Client: Here is the target, a bacterial DUF1659 domain-containing protein: MAVVEKDKNTQILYKVQTGTSAGDNSPTYSTRTLSNISPDITTADALELGQAVGSLQKFPLGSVYLRNTVEVVAGE

And the starting antibody Fv: VH: EVQLVESGGGLVQPGGSLRLSCATSGFTYSLLFMSWVRQPPGKALEWLGFILQIPRISTTEYSASVKGRFSISRDNSQSILYLQMNTLRAEDSATYYCARAQPRQIALGYWGQGTSVTVSS VL: DIVMTQSPSSLAVSAGEKVTMSCKSSQSYLYDDGIDDYLAWYQQKPGQSPKLLIYWDDERASGVPDRFTGSGSGTDFTLTINGVQAEDLAVYYCKQEVGSHTFGGGTKLELK

Predicted structure:
């Protein structure tokens, strides 16, 4: 039985520094999400978009992630 | 100087469609964050959706009240923002504004003058 | 959806008085860290388009007089006008700029 992917959903996650750790003063981050991203987005474009969204808010930008979620189902 | 001018409003029957335009000028950055906002006569402002665009990428989000019926898009020159409104209802009658974020923030610092939409038999 | 509740719905004051109006959200927009920092206030004078007044909870937009002060956090926010002037006649709307993007119902300010 073949297994197929269905309903691909693409998001960009971006970390923003909202604090520091009391123990060693290292940065702590909150995760923000940009939804409804084209599943055809390249990693370069995803980084550019995450950096652009980071410029619209006051916290320092950390890492940017591309997240794809698919339902896996039995083919017919 | 950033300027926004809405057009395309008018009278339309229930169940009908209408496309609003927002002509933009004075834009100095590649990042474009714009929203459509409406205000029924004598009522509060209601956010409808936004578009966020960089050169090769755009993404949109919509309020629950219009999701699936309205869509936001841009022309090829990226100087005109559209609001496509389908399956219109009487409660969609309002003044429609386009608005743009100020540089380096998300708050809507620039607004057009609005265009009136009336949905009536 | 998150509901933004403004109170009072209207008020009338004399010029020079201090005015305080409230905006409350039914839920805060909580990230992992519980920080909520993107409330804005808009002013709409009769017959005009809205104008941005306050962003990021308490930052005045360019050209906004210092008599306007935003404060609060989480679910409870306040706009204060310290020394109301005639040109401040307007409806004031709060808006959550991240999360729901919802406007409040407005507070109408009248003089006298």
């Amino acid at each position: 039985m073949a297994v197929v992917e269905k309903d691909k959903n693409t998001q960009i996650l971006y970390k923003v520094q909202t604090g520091t750790s009391a123990g060693d003063n290292s940065p702590t981050y909150s995760t923000r999400t940009l939804s409804n991203i084209s599943p055809d987005i390249t990693t370069a474009d995803a980084l550019e978009l995450g950096q652009a969204v980071g410029s619209l808010q006051k916290f320092p930008l950390g890492s940017v992630y591309l997240r794809n979620t698919v339902e896996v189902v039995a083919g017919e | 100087e950033v300027q926004l001018v809405e057009s395309g409003g008018g009278l339309v029957q229930p169940g009908g469609s209408l496309r609003l335009s927002c002509a933009t000028s004075g834009f100095t950055y590649s990042l474009l964050f714009m929203s459509w906002v409406r205000q029924p006569p004598g009522k509060a402002l209601e956010w409808l959706g936004f578009i966020l665009q960089i050169p090769r990428i755009s993404t949109t989000e919509y309020s629950a009240s219009v999701k699936g019926r309205f869509s936001i898009s841009r022309d090829n020159s990226q100087s005109i923002l559209y609001l496509q409104m389908n399956t219109l209802r009487a409660e969609d009658s309002a003044t429609y504004y386009c608005a743009r974020a100020q540089p380096r923030q998300i708050a809507l610092g620039y607004w057009g003058q609005g265009t009136s939409v009336t949905v009536s038999s | 959806d998150i509901v933004m509740t403004q109170s009072p719905s209207s008020l009338a004051v004399s010029a020079g008085e201090k005015v305080t109006m409230s905006c409350k959200s039914s839920q805060s927009y909580l990230y992992d860290d519980g920080i909520d920092d993107y409330l804005a206030w808009y002013q709409q004078k009769p017959g005009q388009s809205p104008k941005l007044l306050i962003y990021w909870d308490d930052e005045r937009a360019s050209g906004v007089p210092d008599r306007f002060t935003g404060s609060g956090s989480g679910t409870d926010f306040t706009l204060t006008i310290n020394g109301v002037q005639a040109e401040d006649l307007a409806v004031y709307y709060c808006k959550q700029e991240v999360g729901s993007h919802t406007f409040g119902g407005g507070t109408k300010l009248e003089l006298k």

Where does it sit?

Consultant: The heavy chain covers a helical face, from the target's acidic D45 and E48 to its hydrophobic L49, A52 and L56. Light CDR-L1 reaches target strand residues T18 and R32 and the Q57–F59 loop. Numbering is sequential along each chain. All structures and binding effects here are predicted, not measured.

Client: What does heavy L52A do?

Consultant: It is predicted to be neutral, and the starting design stays. This CDR-H2 leucine rests against target L34 and L49, whereas alanine only grazes L49 and V53. Heavy L31 picks up V53, which may compensate.

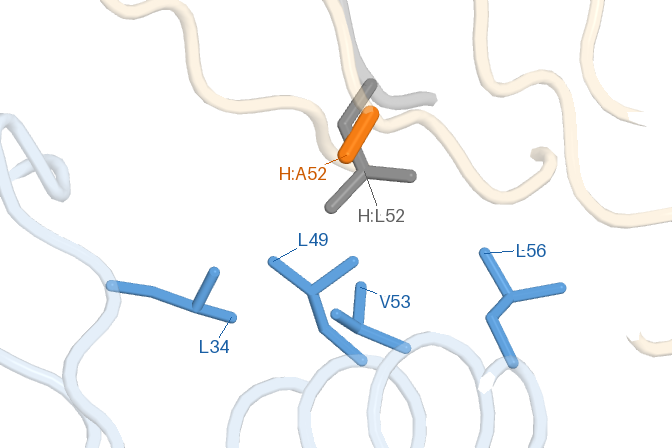
Heavy L52A near target L34, L49 and V53, with the old side chain gray, the new one orange and target residues blue. In every panel, a dashed line is a polar contact in that particular model; the discussion ignores those that don't recur across predictions.

Client: And heavy I106M?

Consultant: The predicted effect is positive, making this the running best. In CDR-H3, isoleucine hardly reaches target L56. Methionine packs against it, and their backbones form a hydrogen bond. The flexible, unbranched side chain probably lets the loop settle closer.

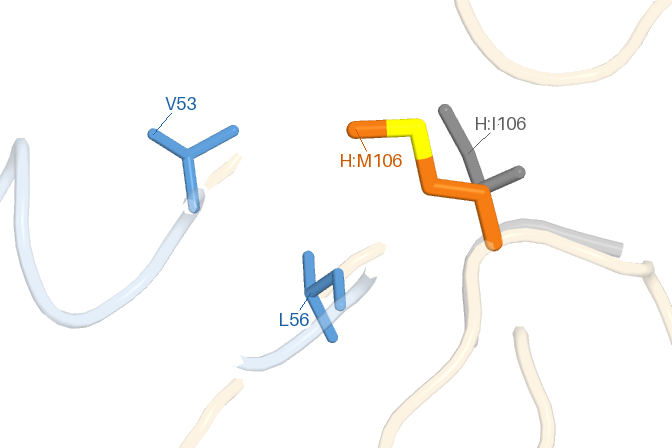
Heavy I106M beside target V53 and L56.

Client: What about heavy I54T + heavy R104G + light D33N?

Consultant: This mutant outperforms in silico and becomes the running best. In CDR-H2, threonine gives up isoleucine's packing on target L49 but hydrogen-bonds to E48, a natural partner for a hydroxyl. Heavy 104 stays peripheral, and light 33 lets go of target T18 and S30. The new bond may help, but no change is isolated.

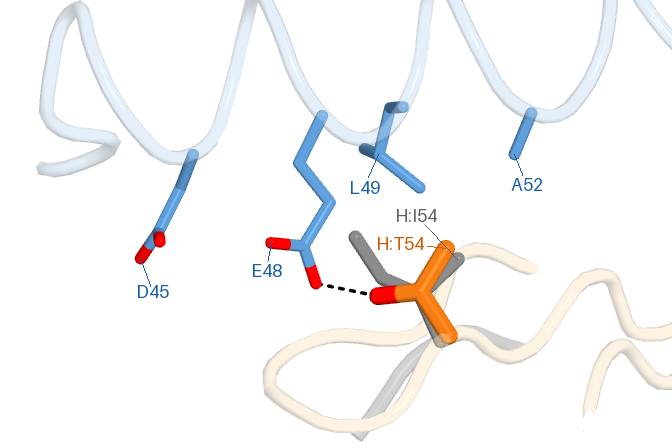
Heavy I54T with target D45, E48, L49 and A52.

Client: Heavy G104Y + heavy M106A?

Consultant: The pair is predicted to be strongly deleterious and is dropped. No reliable pose emerges, so its contacts are unknown. Alanine may be too short to replace methionine on target L56, or tyrosine may crowd the neighboring S55–Q57 stretch.

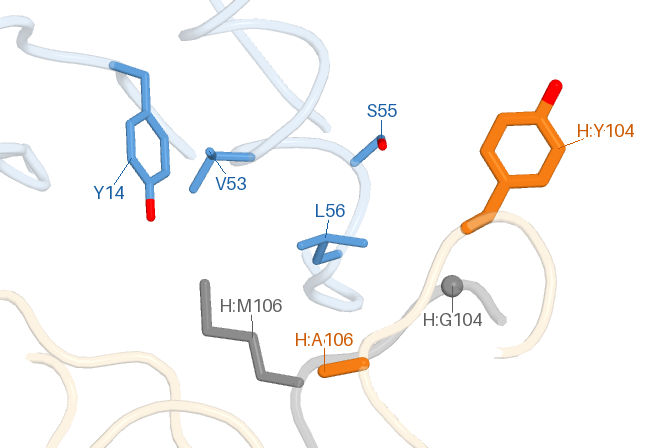
Heavy G104Y + heavy M106A near target Y14, V53, S55 and L56.

Client: How does heavy L31I + heavy I57V fare?

Consultant: It is computed to be favorable, and both changes join the running best. Heavy 31, in CDR-H1, keeps target A52 but loses L56. Heavy 57, in CDR-H2, trades target I41 for E48 while keeping D45 and L49. Both remain hydrophobic, and the contacts don't clearly explain the gain.

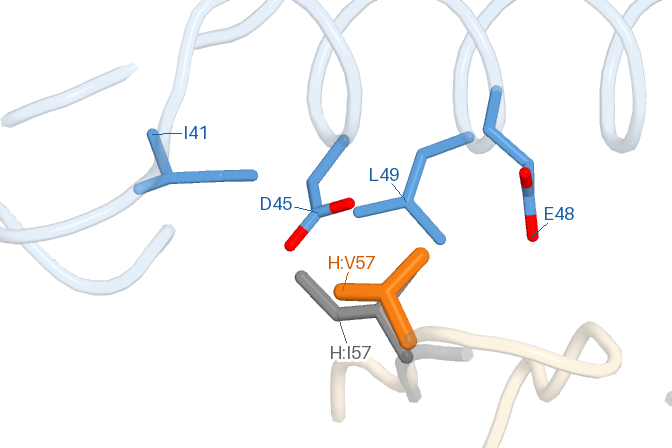
Heavy I57V among target I41, D45, E48 and L49.

Client: Heavy F33Y + heavy Q105W + light V98G?

Consultant: The calculation strongly disfavors it, so the running best stands. Heavy 33 still packs on target L56, now carrying a hydroxyl that may suit this greasy spot poorly. Tryptophan adds CDR-H3 bulk yet only brushes L56. Light 98 loses target R32, and heavy framework contacts with target S35 and N36 disappear. The blame can't be apportioned.

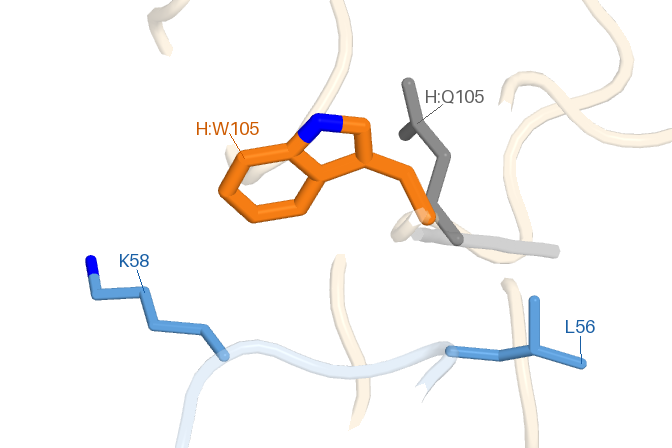
Heavy Q105W near target L56 and K58.

Client: And heavy S58G + light I35R + light V98K?

Consultant: These are predicted to be beneficial together and become the running best. Heavy 58 stays marginal to target L49. Light 35 goes from skimming target F59 to packing on T18. Light 98 again loses target R32, so that loss alone hardly explains the previous result. Meanwhile, light D37 gains a salt bridge to R32 and a hydrogen bond to the target's K58 backbone, a plausible indirect benefit.

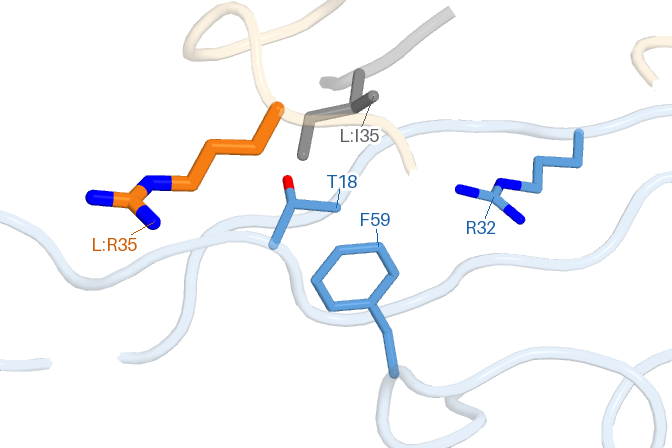
Light I35R with target T18, R32 and F59.

Client: Light R35P + light D37N + light G99S?

Consultant: This mutant underperforms in silico and is set aside. Proline keeps target T18 and adds F59, while light 99 makes no lasting contact either way. Asparagine retains aspartate's packing on target K58 and F59 but loses the R32 salt bridge and the backbone bond. The missing charge is a likely cause, though proline could also constrain the loop.

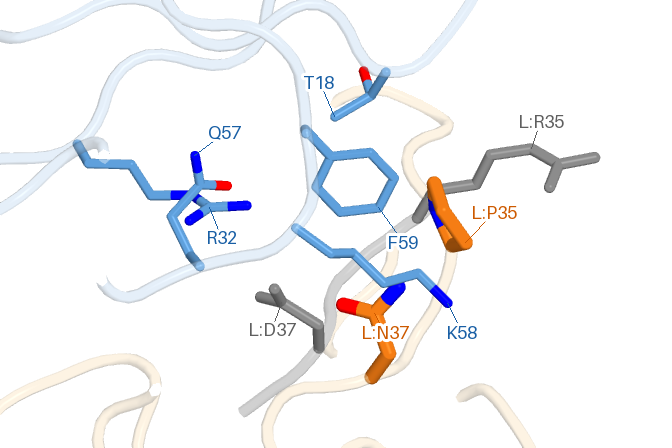
Light R35P + light D37N near target T18, R32, K58 and F59.

Client: What about heavy L52I + heavy G58N + light Y31D?

Consultant: The computed effect is neutral, so none is kept. Heavy 52 shifts from target L49 and V53 to V53 and L56, and heavy 58 remains marginal. Light 31, previously just grazing target T31, hydrogen-bonds to T18 and S30. Those bonds may merely replace bonds to water, and heavy K67 loses its bond to target N36.

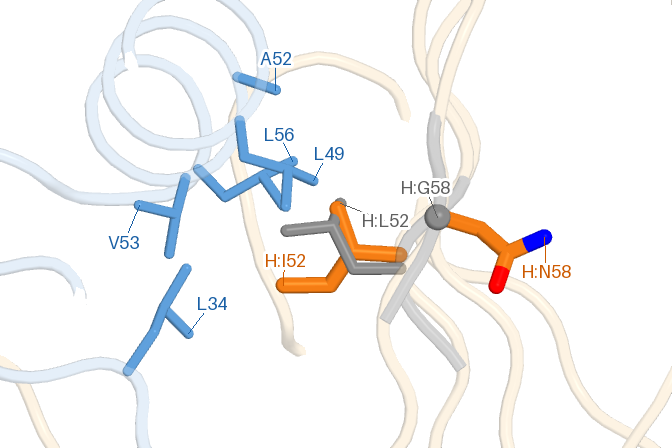
Heavy L52I + heavy G58N near target L49, V53 and L56.

Client: Light G34D?

Consultant: In silico it makes little difference and isn't adopted. Glycine has no stable contact, while aspartate touches target G19 and hydrogen-bonds to T28. The cost of shedding water from its charge may cancel the gain.

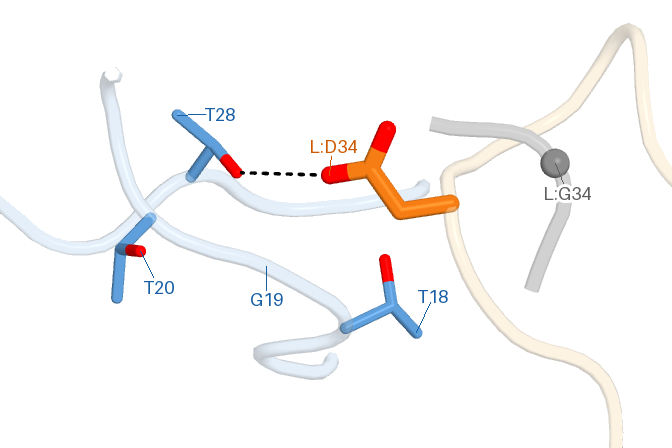
Light G34D beside target T18, G19, T20 and T28.

Client: Light Y31R?

Consultant: The predicted effect is negligible, leaving the running best unchanged. Tyrosine scarcely meets target T31, and arginine finds no steady partner, which suggests this position contributes little here.

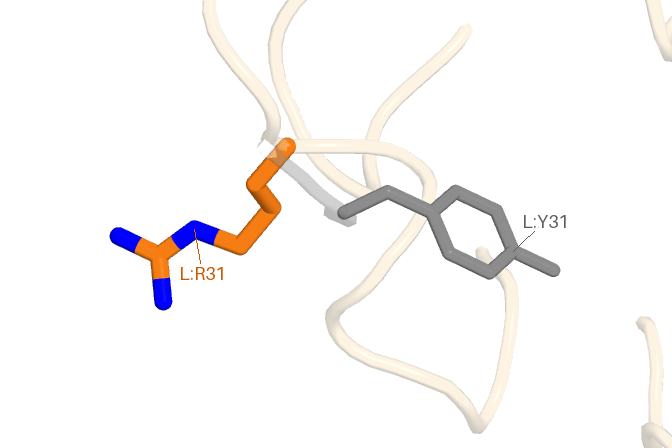
Light Y31R, with the old binder laid onto the new pose and no target residue close enough to draw.

Client: Heavy Q105W + light D32Y + light D36Y?

Consultant: That is computed to be highly unfavorable and is discarded. Light 32 goes from brushing target S30 to packing on T18 and S30, but light 36 forfeits its salt bridge to target R32, and light D37 loses its backbone bond to K58. Losing acidity near R32 could explain it. So could the tryptophan, still barely engaged and shared with an earlier poor mutant.

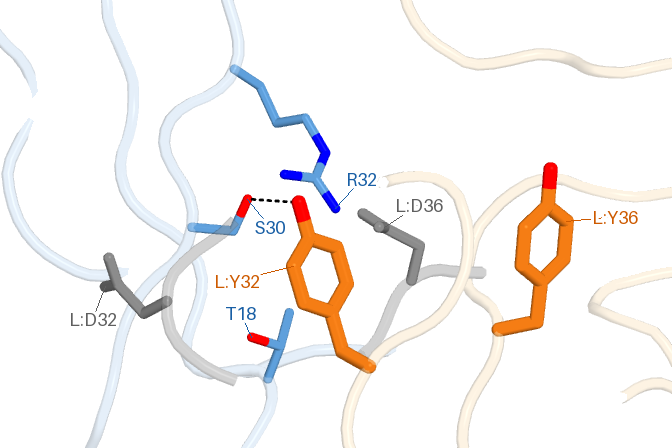
Light D32Y + light D36Y near target T18, S30 and R32, with the old binder laid onto the new pose.

Client: Heavy F33L + heavy R56Y + light D37H?

Consultant: The predicted effect is sharply negative, and nothing carries forward. There is no trustworthy pose to inspect. The changes remove heavy F33's ring from target L56, heavy R56's charge from D45 and E48, and light D37's charge from R32, so the cause is unresolved.

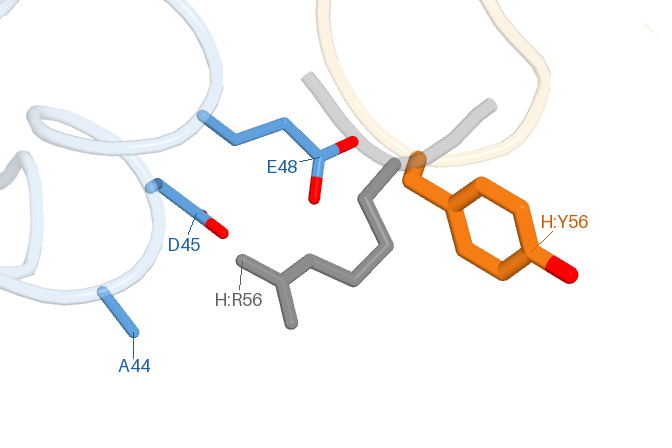
Heavy R56Y near target A44, D45 and E48, with the mutant laid onto the earlier design's pose.

Client: And heavy R56T alone?

Consultant: It is predicted to be neutral, so arginine stays. Threonine loses the salt bridges to target D45 and E48 and the bond to A44's backbone, but still packs on and hydrogen-bonds to E48. Positive charge seems dispensable here, so its loss alone is unlikely to explain the previous mutant.

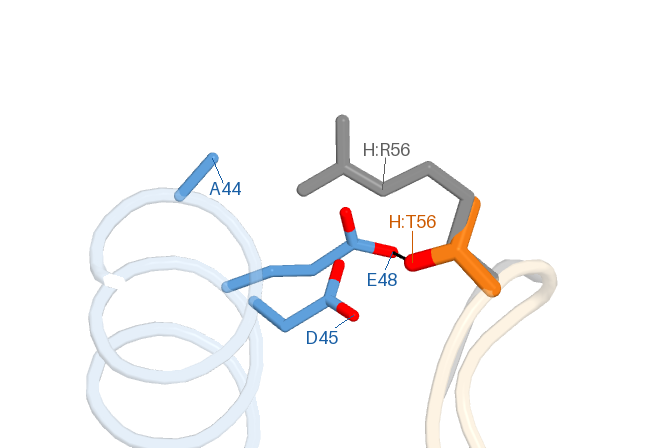
Heavy R56T with target A44, D45 and E48.

Client: Heavy P103E + light Y29F?

Consultant: The calculation neither favors nor disfavors the pair, and it isn't kept. Neither loop position holds a target contact before or after. Contacts gained elsewhere, including light Y31 with target T18 and R32, bring no evident benefit.

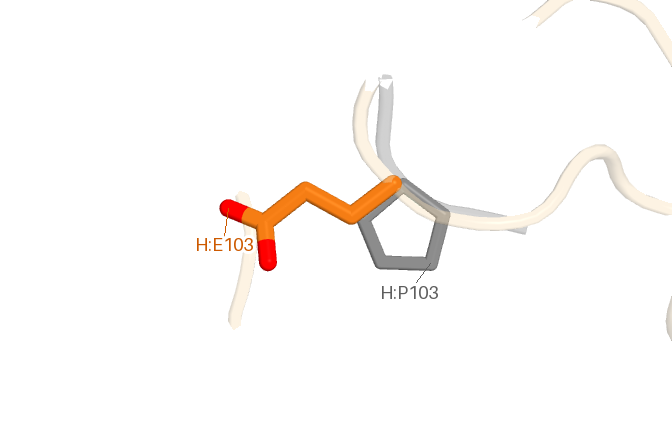
Heavy P103E, with no target residue close enough to draw.

Client: Which design is best overall?

Consultant: The one carrying heavy L31I + I54T + I57V + S58G + R104G + I106M and light D33N + I35R + V98K. It far outperforms the start in silico, with a confidently modelled interface: VH: EVQLVESGGGLVQPGGSLRLSCATSGFTYSILFMSWVRQPPGKALEWLGFILQTPRVGTTEYSASVKGRFSISRDNSQSILYLQMNTLRAEDSATYYCARAQPGQMALGYWGQGTSVTVSS VL: DIVMTQSPSSLAVSAGEKVTMSCKSSQSYLYDNGRDDYLAWYQQKPGQSPKLLIYWDDERASGVPDRFTGSGSGTDFTLTINGVQAEDLAVYYCKQEKGSHTFGGGTKLELK

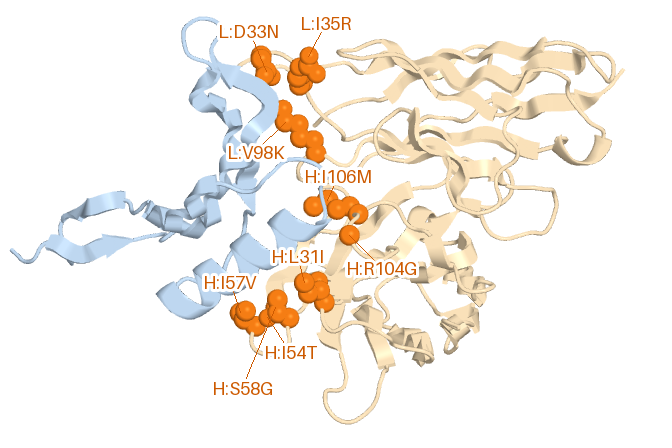
The final complex, with the target pale blue, the binder pale orange and side chains that differ from the start as orange spheres.

Client: So what does this target want?

Consultant: The predictions favor hydrophobic cover for its helical face: heavy I31 on A52, heavy V57 on L49, and heavy F33 and M106 on L56. That methionine is the only gain traced to a single change. Target E48 suits hydrogen-bond donors at heavy 54 and 56, which need not be charged. Target R32 appears to want acidic partners, light D36 and D37, with D37 also holding the K58 backbone.

Heavy 52 and light 31 and 34 tolerate the changes tried, and extra hydrogen bonds there bring no clear predicted gain. The calculations argue against removing those light-chain acids, replacing heavy F33, shrinking heavy M106, or placing aromatics at heavy 104 or 105, though each warning comes from mutants with several changes.